# Reshaping a minibinder for a YgaB-like protein

Our target is a YgaB-like protein from Bacillaceae, or possibly one domain of it: MDKFNELVSTQMQTMEKLLYLQSELERCQEIEKQLDALKQSAELEDLRMEIDRKKLDLKEIHQMFEKQTEEVIHTYQQLAVSYR

And here is our starting minibinder, 64 residues long: MSKEKRKEARKLIKAIRKAQDEDDEDKIRYIFALYVRAWPIIVPLLGLEEDNPSLFKQLISLVS

Predicted structure:
Amino acid sequence: MDKFNELVSTQMQTMEKLLYLQSELERCQEIEKQLDALKQSAELEDLRMEIDRKKLDLKEIHQMFEKQTEEVIHTYQQLAVSYR
Amino acid sequence: MSKEKRKEARKLIKAIRKAQDEDDEDKIRYIFALYVRAWPIIVPLLGLEEDNPSLFKQLISLVS
Repeated sequence: MDKFNELVSTQMQTMEKLLYLQSELERCQEIEKQLDALKQSAELEDLRMEIDRKKLDLKEIHQMFEKQTEEVIHTYQQLAVSYR
Repeated sequence: MSKEKRKEARKLIKAIRKAQDEDDEDKIRYIFALYVRAWPIIVPLLGLEEDNPSLFKQLISLVS
């Protein structure tokens, strides 16, 4: 019980970080389109570097989410096999 | 578009956290059912489509 709740809570925190980072990336990409249309090449270069870094951060959080999912499934299966 | 899916995902996160506070004997099964329901909403937001299809199939089989 406590282990399952703890694992689920940890993954919910990871999911919130994921949702936040995804929204930040989308905002950056919207600004990138605006700067590209205005041909603001100096500012665009800095923004594209930030976008690339955020994509790497998302990839790392994605891997953490998958590992946490395996842990939740495994713990649930152990509980489902036990009595009650 | 993805804004709507993020809002839906946050609703499911709130429902899961509320279920964790309940003192109910079936709480583990209920929490897991909500967790599986969130999966098809979260996966597209992550860009995970078909990255790990065996995990999703495992989740569905455990709910039934």

Let's look at the site, which is largely helical. The binder's first helix lies against target M12, M15 and L19, with salt bridges to target E16 and E26. Its second helix reaches from target F4 and Y76 to F65, and its third covers target T69, I73 and their neighbors.

Every structure and binding effect I describe is computed rather than measured. A script chooses the replacements, and each variant is built on and compared with the best design so far, which I'll call the template. Residues belong to the binder unless I assign them to the target.

## Q to G at position 20

When Q to G at position 20 is applied, contact with the target is predicted to strengthen. In the first helix, Q20 hydrogen-bonds to target S9 and the backbone of target N5, whereas glycine only grazes N5. Elsewhere, contacts shift both ways: R17 gains target M12, for instance, while Y35 loses its hydrogen bond to target T69. Perhaps removing the side chain lets the helix settle more comfortably. This variant becomes the template.

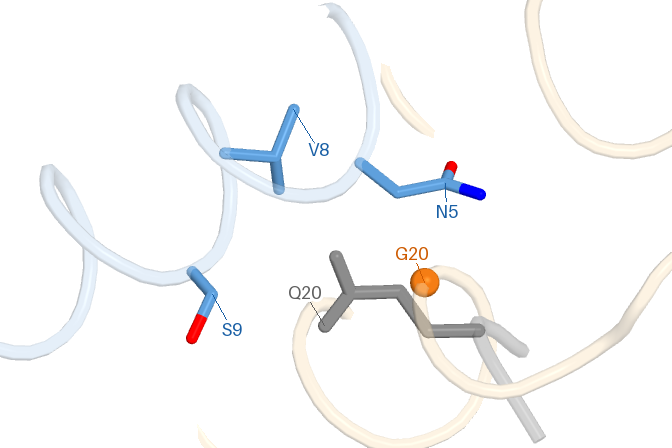
Q to G at position 20 near target N5, V8 and S9, with the old side chain in gray, the new residue in orange and target residues in blue. The close-ups each come from a single predicted structure, whose polar contacts are dashed; a bond that most other predictions lack is treated as absent in the text.

## I to V at position 16

Next we look at I to V at position 16, and the predicted call is much weaker binding. I16, also in the first helix, rests against target M12. Valine is only one carbon smaller, yet no reliable bound arrangement emerges, which suggests that isoleucine's reach matters. We keep I16.

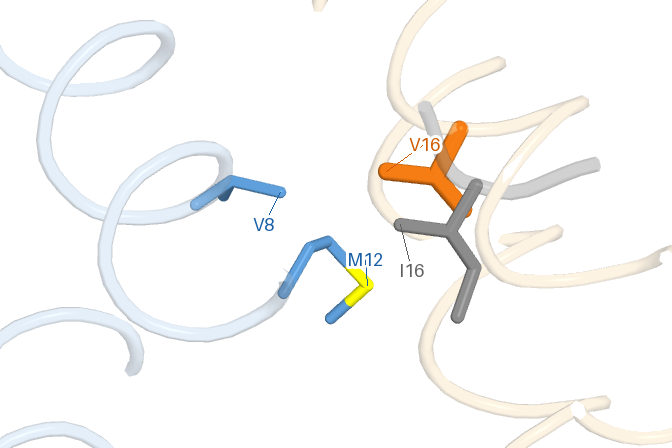
I to V at position 16, with target V8 and M12.

## I to L at position 28

In the variant with I to L at position 28, predicted recognition of the target is far poorer than in the template. I28, in the second helix, nestles against target M1, F4 and Y76. Leucine is the same size but branches differently. This variant cannot be placed convincingly on the target, so we have no new contacts to explain the loss, and the template stands.

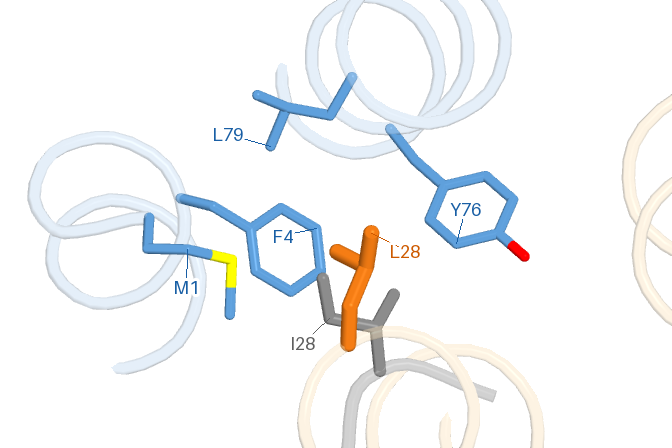
I to L at position 28, with target M1, F4, Y76 and L79.

## I to L at position 13

As far as binding goes, I to L at position 13 is predicted to be highly detrimental. From the first helix, I13 touches target M12, M15 and E16. With leucine, the binder's placement becomes uncertain. I infer that this patch is sensitive to shape as well as greasiness. I13 stays.

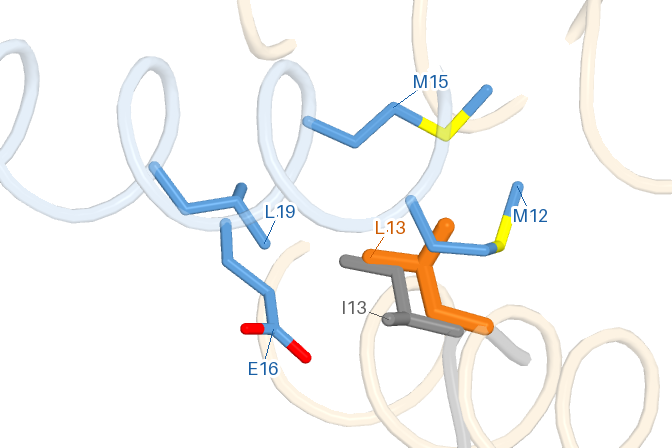
I to L at position 13, with target M12, M15, E16 and L19.

## L to Y at position 55

L to Y at position 55 renders the binder more potent in the prediction. L55, in the third helix, lies against target E66 and E70. Tyrosine keeps both, adds target T69 and hydrogen-bonds to E70. A ring with a polar tip plausibly suits this polar surface. Farther off, I28 and I31 gain packing while F32 loses some. We carry Y55 forward.

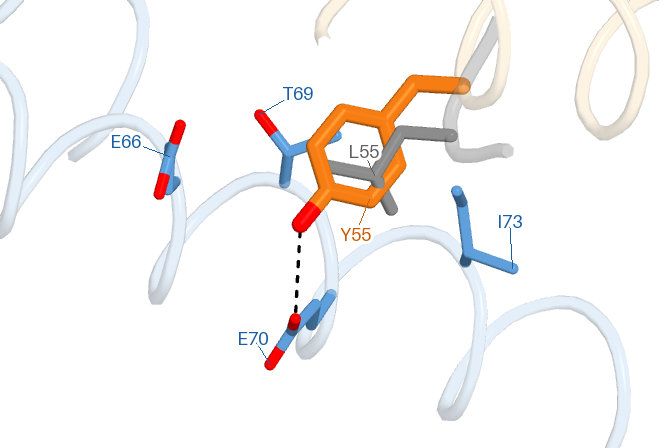
L to Y at position 55, with target E66, T69, E70 and I73.

## R to H at position 17

If the binder is given R to H at position 17, it is expected to bind far worse. R17, in the first helix, leans on target M12 and forms a salt bridge with target E16. Histidine, shorter and mostly uncharged, gives up both and touches target S9 instead. L46 also loses target F65. We set this variant aside.

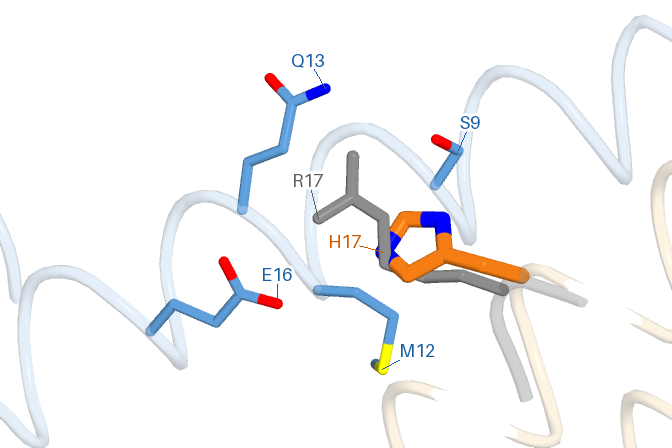
R to H at position 17, with target S9, M12, Q13 and E16.

## R to K at position 17

When R to K at position 17 is applied, predicted binding stays about the same. Lysine preserves both the packing against target M12 and the salt bridge with target E16. Taken with histidine, that suggests this position needs a long, positively charged side chain. The template keeps R17.

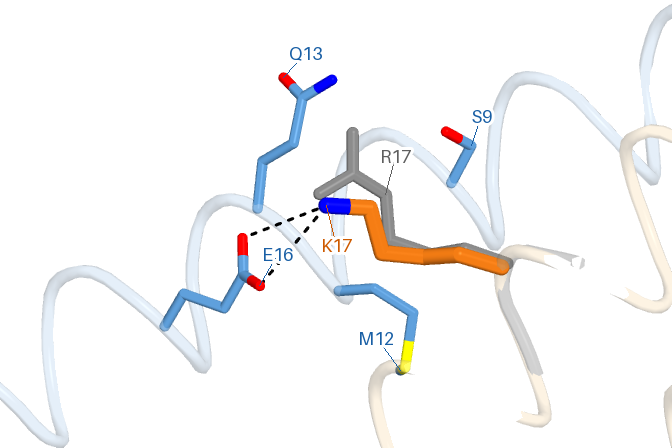
R to K at position 17, with target S9, M12, Q13 and E16.

## I to K at position 28

Now we look at I to K at position 28, and the predicted call is enhanced binding. In this template, isoleucine touches target M1, F4, Y76 and L79. Lysine retains F4 and L79 and adds a salt bridge with target D2. Its hydrocarbon stem apparently supplies enough packing, while its tip offers a charge that leucine cannot. K28 joins the template.

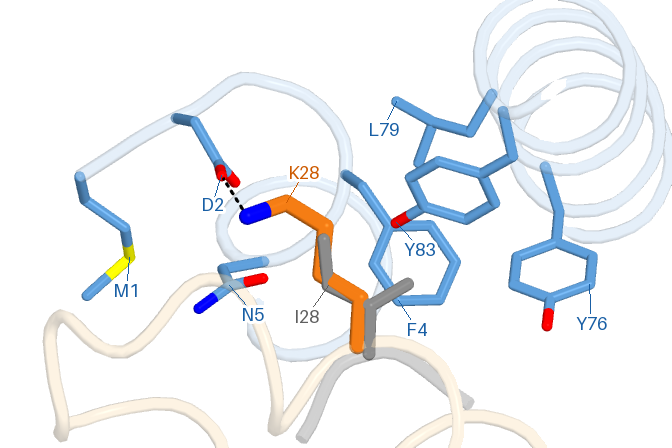
I to K at position 28, with target M1, D2, F4, N5, Y76, L79 and Y83.

## A to K at position 15 and G to L at position 20

In the variant with A to K at position 15 and G to L at position 20, modelled recognition is poorer than in the template. Position 15, in the first helix, has no lasting target contact either way. G20 has a backbone hydrogen bond to target N5, which leucine trades for packing against target N5, V8 and S9. K28 gains a hydrogen bond to N5, but R17, I31 and W39 lose packing. Bulk at position 20 may nudge the binder out of place, though we cannot separate the two replacements. Neither is kept.

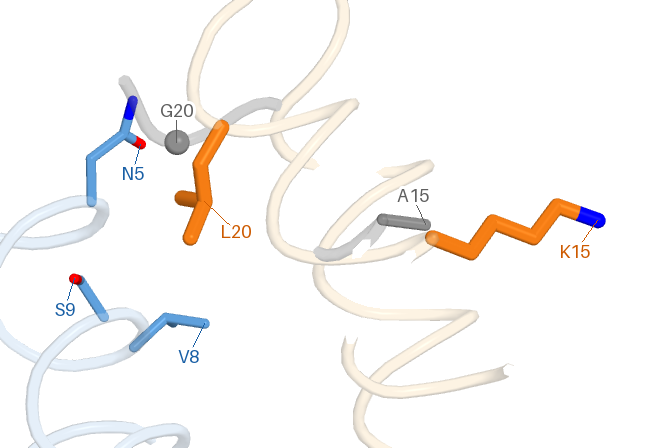
G to L at position 20 and A to K at position 15, with target N5, V8 and S9.

## F to A at position 32 and Y to E at position 55

For predicted binding, pairing F to A at position 32 with Y to E at position 55 is severely detrimental. F32, in the second helix, meets target F4 and Y76, and Y55 meets target T69 and E70. The variant yields no trustworthy complex. Alanine may leave a hollow, and glutamate may repel target E70, but either or both could be responsible. The template is unchanged.

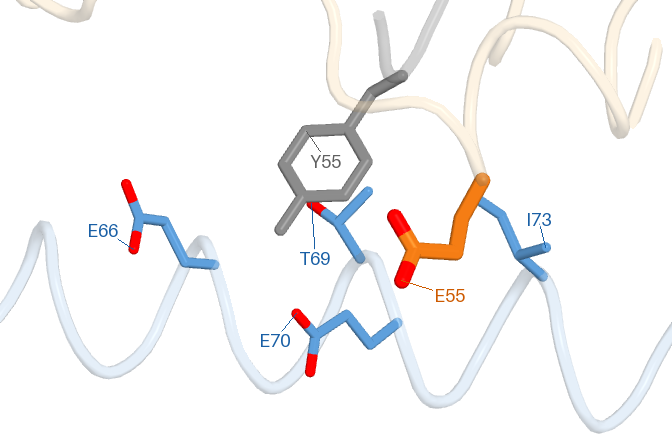
Y to E at position 55, laid onto the earlier design's pose, with target E66, T69, E70 and I73.

## F to M at position 32 and I to V at position 42

Together, F to M at position 32 and I to V at position 42 raise the binder's predicted potency. Methionine keeps target F4 and Y76 and adds target V72, perhaps because a flexible chain follows this surface better than a ring. Farther along the second helix, valine touches target M15 just as isoleucine does. Y35 also gains target V8, and L62 gains target I73. Neither replacement can take the credit alone, and both go forward.

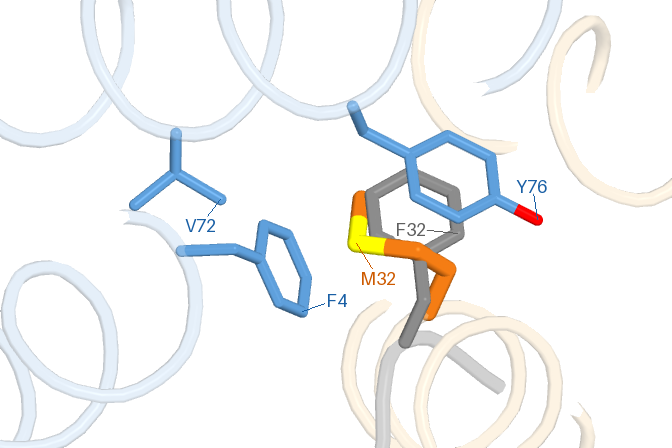
F to M at position 32, with target F4, V72 and Y76.

## I to V at position 16, on the current template

If this template is given I to V at position 16, it is expected to bind worse. This time we have a complex to inspect. Valine still touches target M12, but M32 loses target V72 and Y35 loses target V8. The shorter side chain seems to disturb packing beyond its own patch. We retain I16.

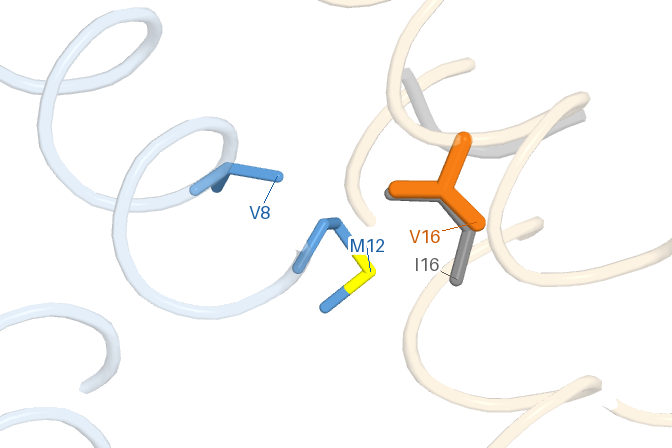
I to V at position 16, beside target V8 and M12.

## R to A at position 6

When R to A at position 6 is applied, computed binding persists essentially unchanged. R6, early in the first helix, touches target S23, while alanine has no regular partner. The binder's M1 picks up target L19, Q22 and S23, which may offset that loss and some packing lost by M32 and Y35. R6 remains.

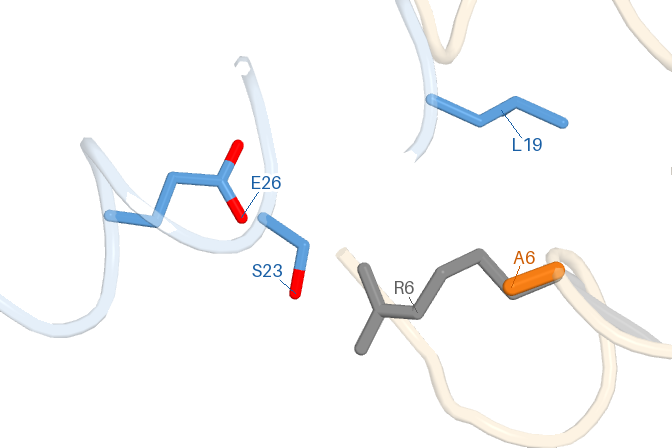
R to A at position 6, with target L19, S23 and E26.

## S to R at position 2

We turn to S to R at position 2, and the predicted call is no real change in binding. S2 sits in a loop without a consistent target contact, and arginine forms a salt bridge with target E26. A charge pair at a mobile chain end may simply earn little. We keep S2.

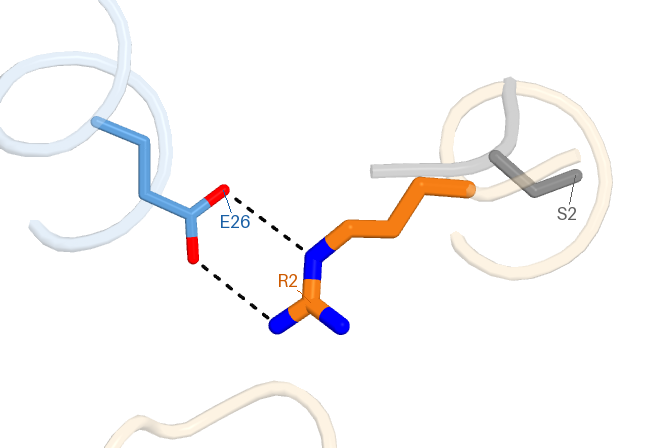
S to R at position 2, with target E26.

## K to A at position 14

In the variant with K to A at position 14, predicted recognition roughly equals the template's. Neither residue engages the target steadily from this spot in the first helix, which fits the result. The replacement is not adopted.

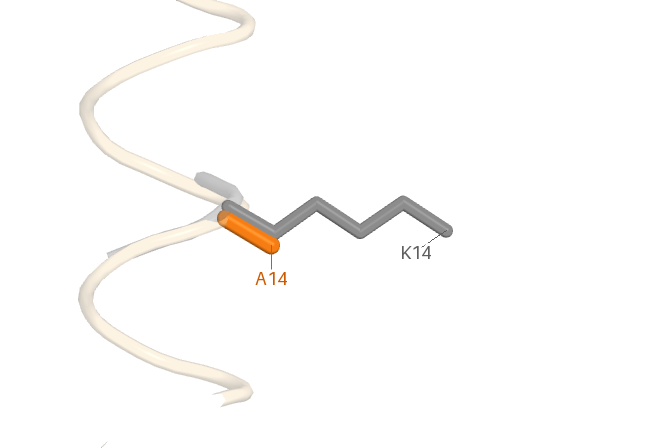
K to A at position 14, with no target residue close enough to draw.

## K to A at position 14 and I to V at position 41

As far as modelled binding goes, K to A at position 14 with I to V at position 41 is about neutral. Position 41 is in the second helix and, like position 14, makes no persistent target contact before or after. We take neither forward.

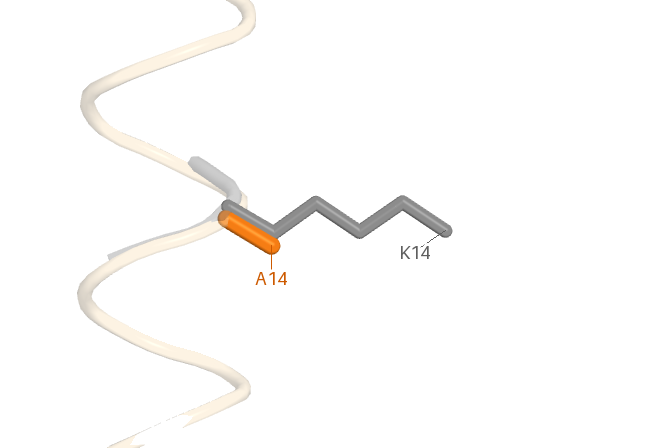
K to A at position 14 in the paired variant, with no target residue near enough to show.

## L to F at position 45

L to F at position 45 renders the binder far less potent in the prediction. Both residues meet target L19 from the second helix. A9 gains target L19 and Y55 gains target I73, but W39 loses target M15 and G20 loses its backbone hydrogen bond to target N5. The larger ring may shift the way the whole binder sits. L45 stays.

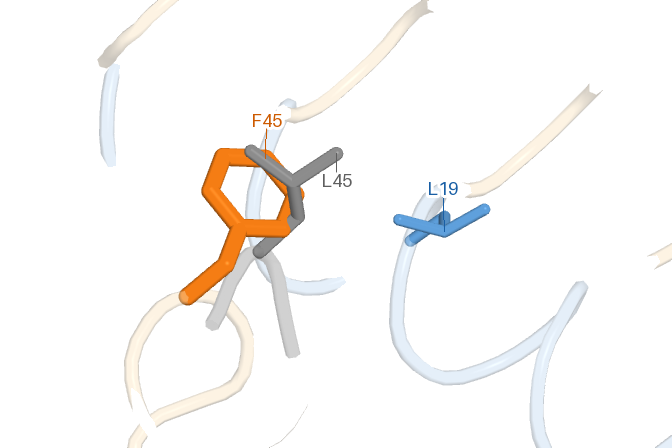
L to F at position 45, with target L19.

## What this target wants from a binder

Our best design carries G20, K28, M32, V42 and Y55, and is predicted to bind far better than the starting one: MSKEKRKEARKLIKAIRKAGDEDDEDKKRYIMALYVRAWPIVVPLLGLEEDNPSYFKQLISLVS

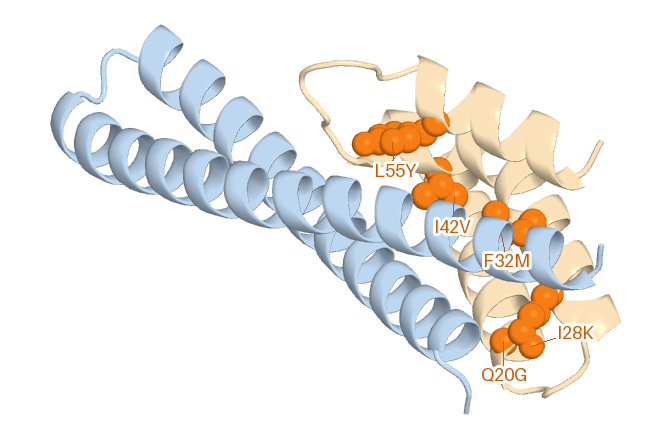
The whole final complex, with the target in pale blue, the binder in pale orange and side chains that differ from the start as orange spheres.

So what should you take away? The predictions favor a closely fitted hydrophobic center, with isoleucine at positions 13 and 16 against target M12 and leucine at position 45 against target L19. Methionine at position 32, tested only alongside V42, lies against target F4, V72 and Y76. Y35, W39, L46, L59 and L62 extend this surface, though no variant replaces them.

Around that center, the predictions favor matching the target's polar groups: glycine at position 20 beside target N5, arginine or lysine at 17 for target E16, lysine at 28 for target D2, and tyrosine at 55 for target E70. The replacements tried at positions 2, 6, 14 and 41 matter little.

The predictions argue against leucine at 13 or 28, valine at 16, histidine at 17 and phenylalanine at 45. With less certainty, because they come from paired replacements, they also discourage leucine at 20, alanine at 32 and glutamate at 55. On this target, even a conservative-looking replacement can cost a great deal of predicted binding.